Q: The target is an acyl carrier protein from an unclassified Aquabacter: MTTLSPGALRDWLVNYAATSLSMGKEDIPLDANFDTYGLDSVEVIVMAGVMEEAFEIEIDPSWFFDDPTINGVVAILGRRLAQEEEV

The starting binder is an antibody Fv: VH: QVQLVESGPGLVQPSQSLSITCTVSGFRVRYRSLHWVRQSPGKGLEWLGVIRLRDRTDYNAAFISRLSITKDNSKSQVFFKMNSLQPNDTAVYYCDRGARYEGFLDYWGQGTLVTVSA VL: DVLMTQSPLSLPVSLGDQASISCRSSQTVLDYFGNTYLEWYLQKPGQSPKLLIYKVSNRAYGVPDRFSGSGSGTDFTLKISRVEAEDLGVYYCFQKLQDSITFGGGTKLEIK

Where do they meet?

A: The heavy chain faces the target's acidic stretch from Glu52 to Ile59, along with Glu84 and Thr2. The light chain meets the target helix carrying Asn15, Tyr16 and Thr19. Numbering is sequential along each chain. All structures and outcomes here are computed, with no experimental check.

Q: Heavy-chain Leu53 lies against target Glu56, Ile57 and Glu58. Heavy-chain Arg100 hydrogen-bonds to the backbone of target Phe55 and Glu56 and pairs with Glu84. Would ordering L53Y+R100K give me a better binder?

A: No, a far worse one is predicted, with no reliable pose. Tyrosine may crowd the site, or lysine may fail to reproduce arginine's hydrogen bonds; neither edit can be singled out.

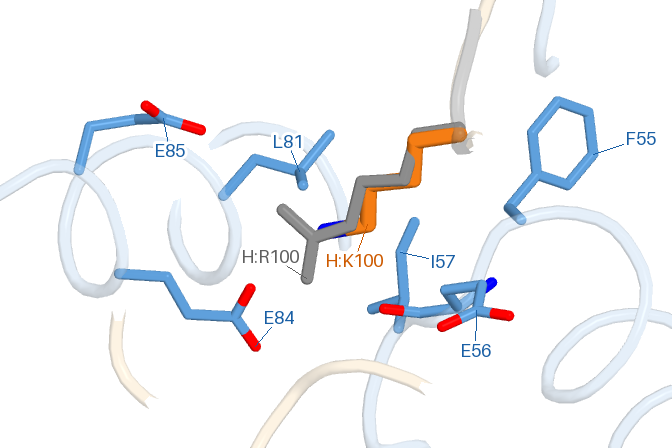
Heavy-chain R100K laid onto the earlier pose near target Phe55, Glu56 and Glu84, with the old side chain gray, the new one orange and target residues blue. The close-ups each come from a single predicted structure, whose polar contacts are dashed; only those that persist from model to model count as bonds in the text.

Q: Heavy-chain Ala99 grazes target Glu56, and light-chain Tyr32 rests on target Thr19. Would heavy-chain A99P plus light-chain Y32F, A99P+Y32F, be preferred over the running best?

A: No; neither is predicted to bind better, so the starting design stays. Both positions keep their contacts, suggesting the tyrosine hydroxyl adds little. Target Glu53 trades heavy-chain Arg52 for Arg56 as its partner.

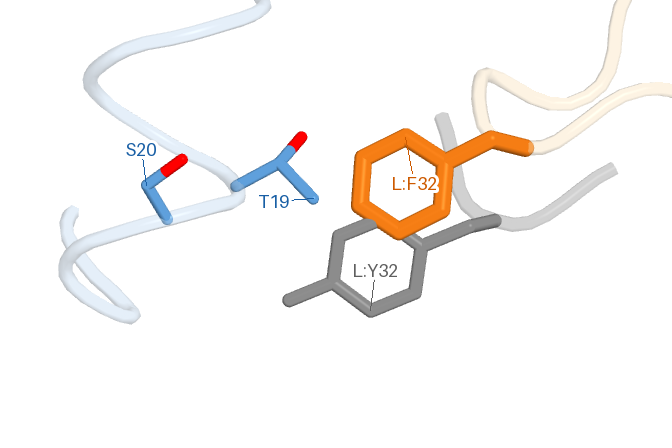
Light-chain Y32F beside target Thr19 and Ser20.

Q: Heavy-chain Tyr31 leans on target Glu84. Would Y31I tighten or loosen the grip?

A: Loosen it, the prediction says, and no pose is trustworthy. A branched, wholly nonpolar side chain may suit this acidic spot poorly.

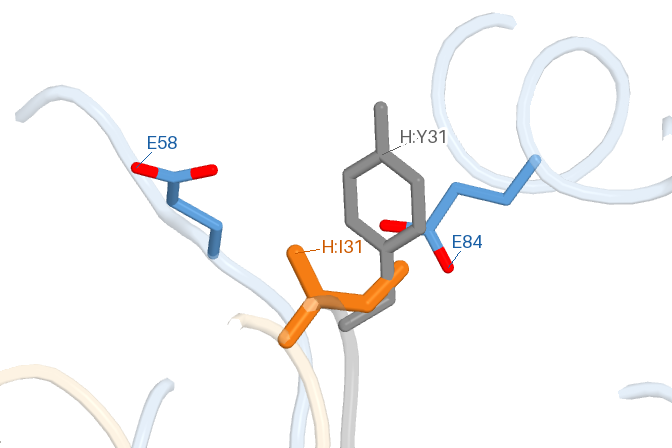
Heavy-chain Y31I near target Glu58 and Glu84.

Q: Heavy-chain Ser33 hydrogen-bonds to target Glu56 through both backbone and side chain. Would S33K make a better binder?

A: No, a worse one is expected, and its placement is uncertain. Despite the complementary charge, lysine is probably too long to replace serine's close hydrogen bond.

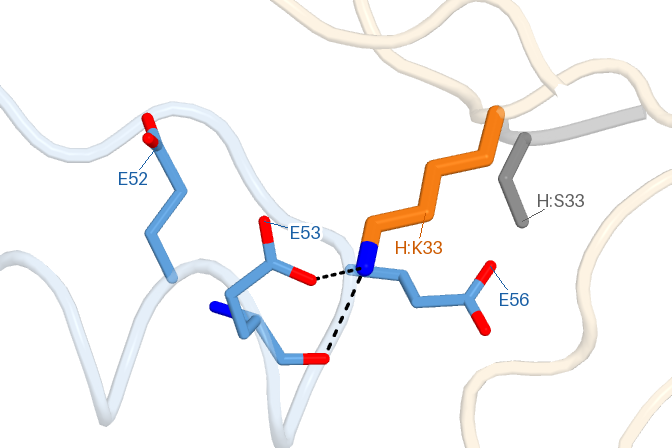
Heavy-chain S33K near target Glu52, Glu53 and Glu56.

Q: Light-chain Phe33 touches target Tyr16 and Thr19, and its backbone hydrogen-bonds to Asn15. Would F33L be preferred?

A: Yes, it is predicted to bind better and becomes the running best. Leucine keeps those contacts, while light-chain Tyr32 leaves target Thr19 and heavy-chain Leu53 reaches target Glu52. A smaller hydrophobic group may fit the helix more comfortably, though the contacts don't clearly explain the gain.

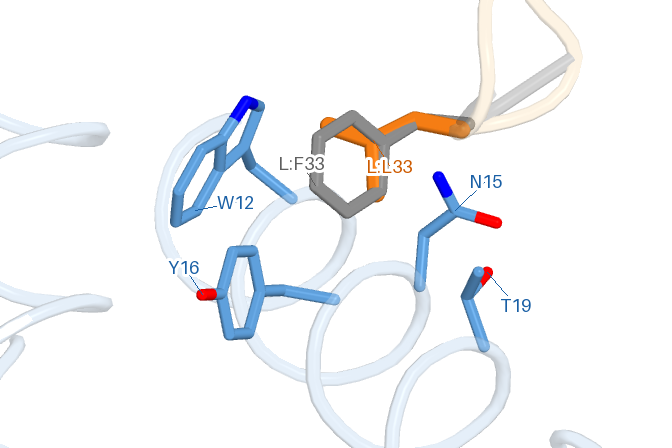
Light-chain F33L beside target Trp12, Asn15, Tyr16 and Thr19.

Q: Heavy-chain Tyr31 still sits against target Glu84. Would Y31E tighten or loosen the grip?

A: Likely neither, as modelled, so the edit is left out. Glutamate keeps the contact despite the nearby like charge. Given the isoleucine result, polarity or an unbranched base may matter more here than a ring.

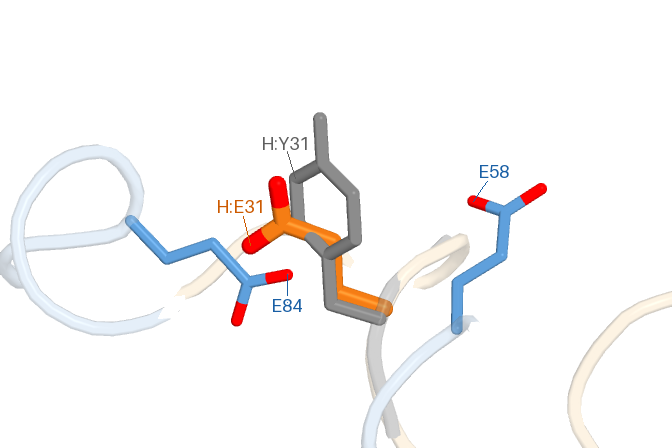
Heavy-chain Y31E near target Glu58 and Glu84.

Q: Heavy-chain Tyr101 touches target Thr2 and Leu4; light-chain Ser100 has no lasting target contact. Would ordering Y101E+S100P give me a better binder?

A: Yes, a better one is predicted, and both edits carry forward. The pose shifts: heavy-chain Glu101 lies against target Trp12, Ala54 and Phe55, with a backbone-to-backbone hydrogen bond to Ala54. Heavy-chain Arg52 takes over from Arg32 in pairing with target Glu56. Light-chain Pro100 stays clear of the target, but could shape its loop. The new seating may explain the gain, though neither edit can take sole credit.

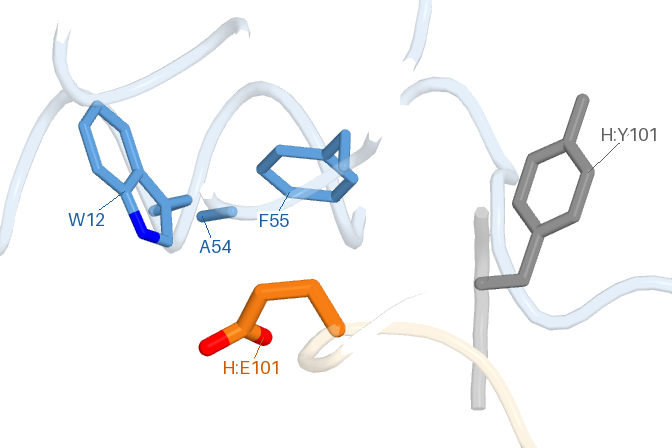
Heavy-chain Y101E near target Trp12, Ala54 and Phe55, with the old binder laid onto the new pose.

Q: Heavy-chain Arg28 lies along target Glu84 and Val87. Would R28S be preferred over the running best?

A: No, the running best is predicted to bind far better. Serine makes no lasting contact, and the pose moves, separating heavy-chain Ala99 from target Phe55, although heavy-chain Arg100 gains a salt bridge to target Glu84. Arginine's reach and charge probably help hold the target's acidic tail.

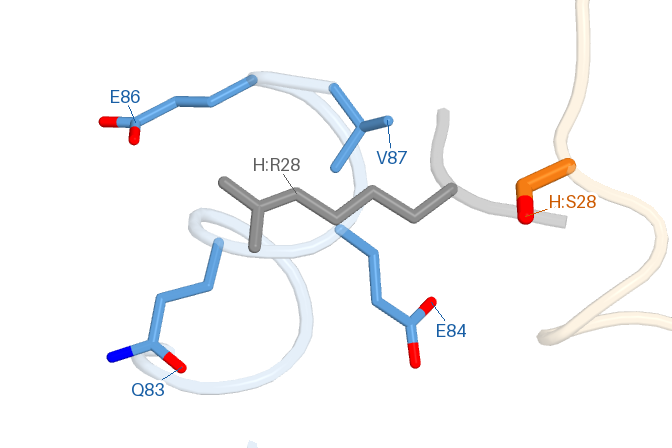
Heavy-chain R28S near target Glu84, Glu86 and Val87.

Q: Heavy-chain Leu53 now touches target Glu52, Ile57 and Glu58. Would L53S tighten or loosen the grip?

A: Tighten it, by prediction, making this the running best. Serine touches only Glu58, but heavy-chain Tyr31 and Ser33 gain backbone-to-backbone hydrogen bonds with target Glu58 and Glu56, respectively. Heavy-chain His35 also bonds to Glu56. Removing bulk seems to let the backbones approach.

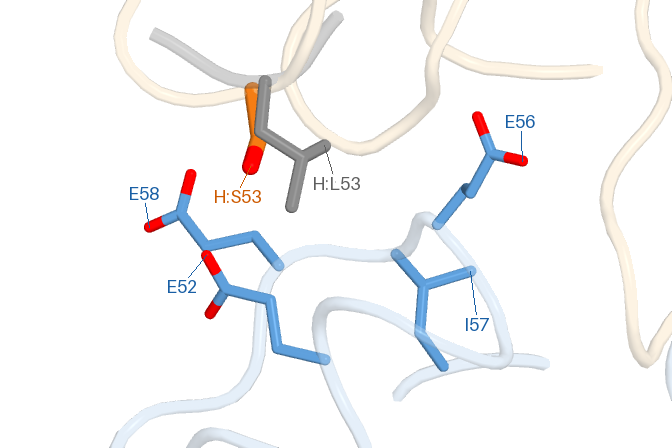
Heavy-chain L53S beside target Glu52, Glu56, Ile57 and Glu58.

Q: In this design, heavy-chain Arg28 still contacts target Glu84 and Val87. Would R28S now give a better binder?

A: No, the prediction is again far worse, this time without a dependable pose. The added hydrogen bonds apparently cannot make up for losing the arginine.

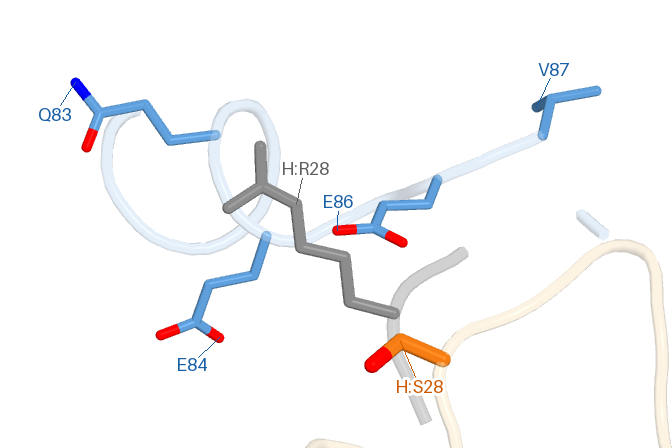
Heavy-chain R28S near target Gln83, Glu84 and Val87.

Q: Heavy-chain Gly103 has no persistent target contact. Would G103E be preferred?

A: No, the running best is expected to bind far better. Glutamate reaches target Thr2 and heavy-chain Arg100 gains contacts, but heavy-chain Tyr31 loses its backbone bond to target Glu58, Arg28 leaves target Glu84, and Arg32 leaves target Ile57. The loop may need glycine's flexibility, and extra negative charge may be unwelcome.

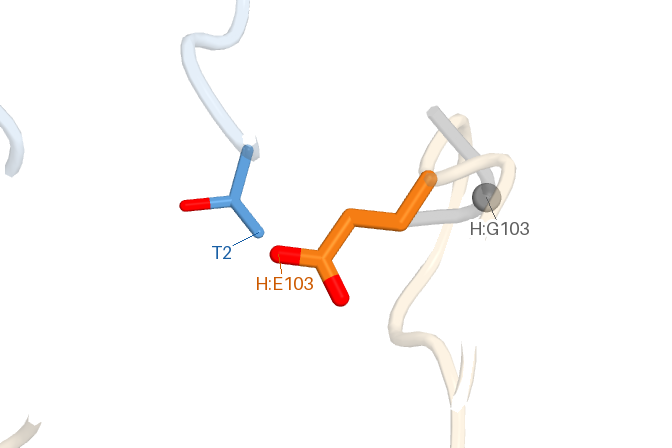
Heavy-chain G103E beside target Thr2.

Q: Heavy-chain Ser53 rests against target Glu58. Would S53D tighten or loosen the grip?

A: Loosen it greatly, as computed, leaving no credible pose. Aspartate is small, but its charge is probably repelled by target Glu52 and Glu58.

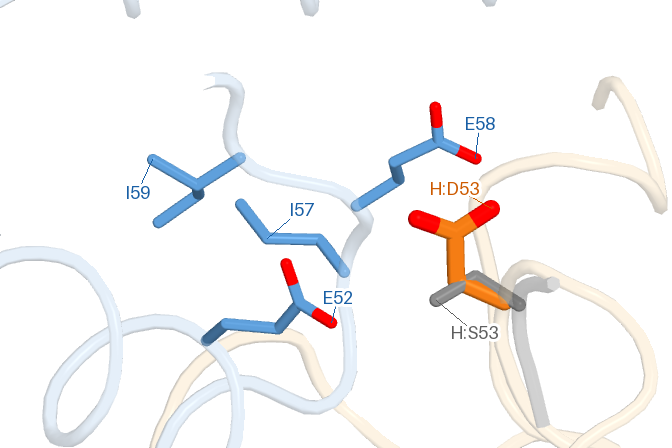
Heavy-chain S53D laid onto the earlier pose near target Glu52, Ile57 and Glu58.

Q: Heavy-chain Arg52 forms a salt bridge with target Glu56. Would ordering R52V give me a better binder?

A: No, a far worse one is predicted, and the complex cannot be placed reliably. Valine has neither the reach nor the charge for that bridge, which likely explains the loss.

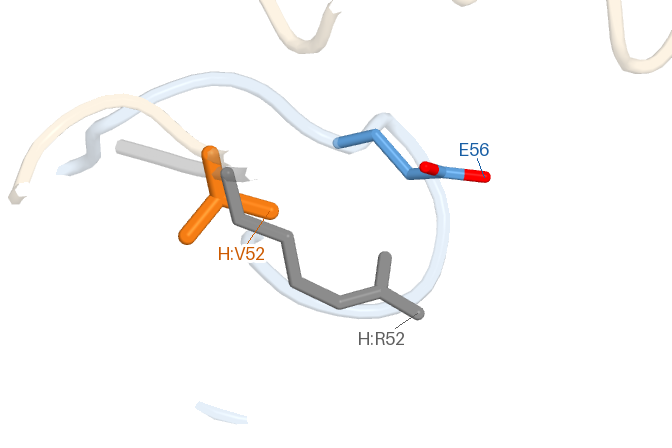
Heavy-chain R52V laid onto the earlier pose beside target Glu56.

Q: Heavy-chain Arg32 lies against target Ile57 and forms a salt bridge with Glu84. Would R32S be preferred?

A: No, the running best is modelled as binding far better, and the variant's pose is unresolved. Serine presumably gives up both the long stem for Ile57 and the charge for Glu84.

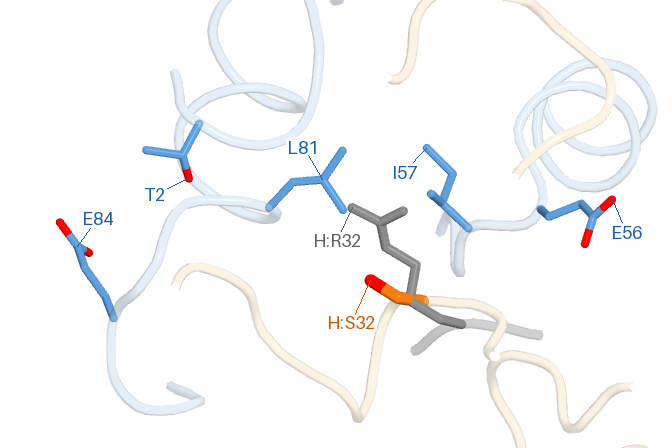
Heavy-chain R32S near target Glu56, Ile57 and Glu84.

Q: Heavy-chain Arg54 pairs with target Glu52, touches Glu58 and hydrogen-bonds to the Ile59 backbone. Would R54N tighten or loosen the grip?

A: Loosen it sharply, the prediction says, with no convincing pose. Asparagine can hydrogen-bond, but it is neutral and probably too short to span these partners.

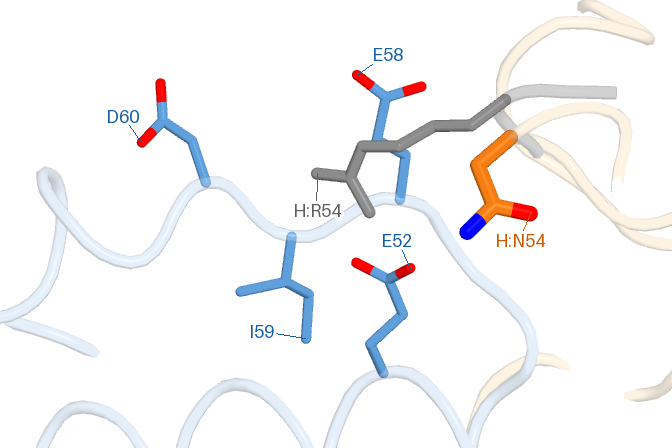
Heavy-chain R54N laid onto the earlier pose near target Glu52, Glu58 and Ile59.

Q: Which design comes out best overall?

A: The one with heavy-chain L53S+Y101E and light-chain F33L+S100P. It is predicted to bind far better than the start, with a confidently modelled interface.

Its sequence is: VH: QVQLVESGPGLVQPSQSLSITCTVSGFRVRYRSLHWVRQSPGKGLEWLGVIRSRDRTDYNAAFISRLSITKDNSKSQVFFKMNSLQPNDTAVYYCDRGAREEGFLDYWGQGTLVTVSA VL: DVLMTQSPLSLPVSLGDQASISCRSSQTVLDYLGNTYLEWYLQKPGQSPKLLIYKVSNRAYGVPDRFSGSGSGTDFTLKISRVEAEDLGVYYCFQKLQDPITFGGGTKLEIK

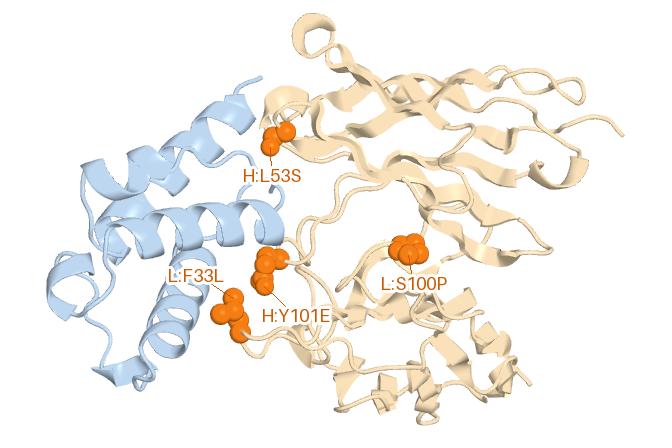
The whole final complex, with the target pale blue, the binder pale orange and side chains that differ from the start as orange spheres.

Q: What does this target want from a binder?

A: The predictions favor long, positive side chains around its glutamates. Heavy-chain Arg28 and Arg32 meet target Glu84, Arg52 meets Glu56, and Arg54 meets Glu52. Each fares far worse when replaced by something short and neutral.

Between them, the predictions favor small, uncharged side chains: heavy-chain Ser33 and Ser53 appear to let the binder's backbone pair with that of target Glu56 and Glu58. At the target's hydrophobic patch, they favor light-chain Leu33 against Trp12, Tyr16 and Thr19. Heavy-chain Glu101 fits beside target Ala54 and Phe55, though its support comes only together with light-chain Pro100.

Charge alone is a poor guide, since glutamate is tolerated at heavy-chain position 31, while lysine at 33 is predicted to weaken binding. On the heavy chain, the predictions advise against that lysine, isoleucine at 31, aspartate at 53, glutamate at 103, the L53Y+R100K pair, and trimming those four arginines.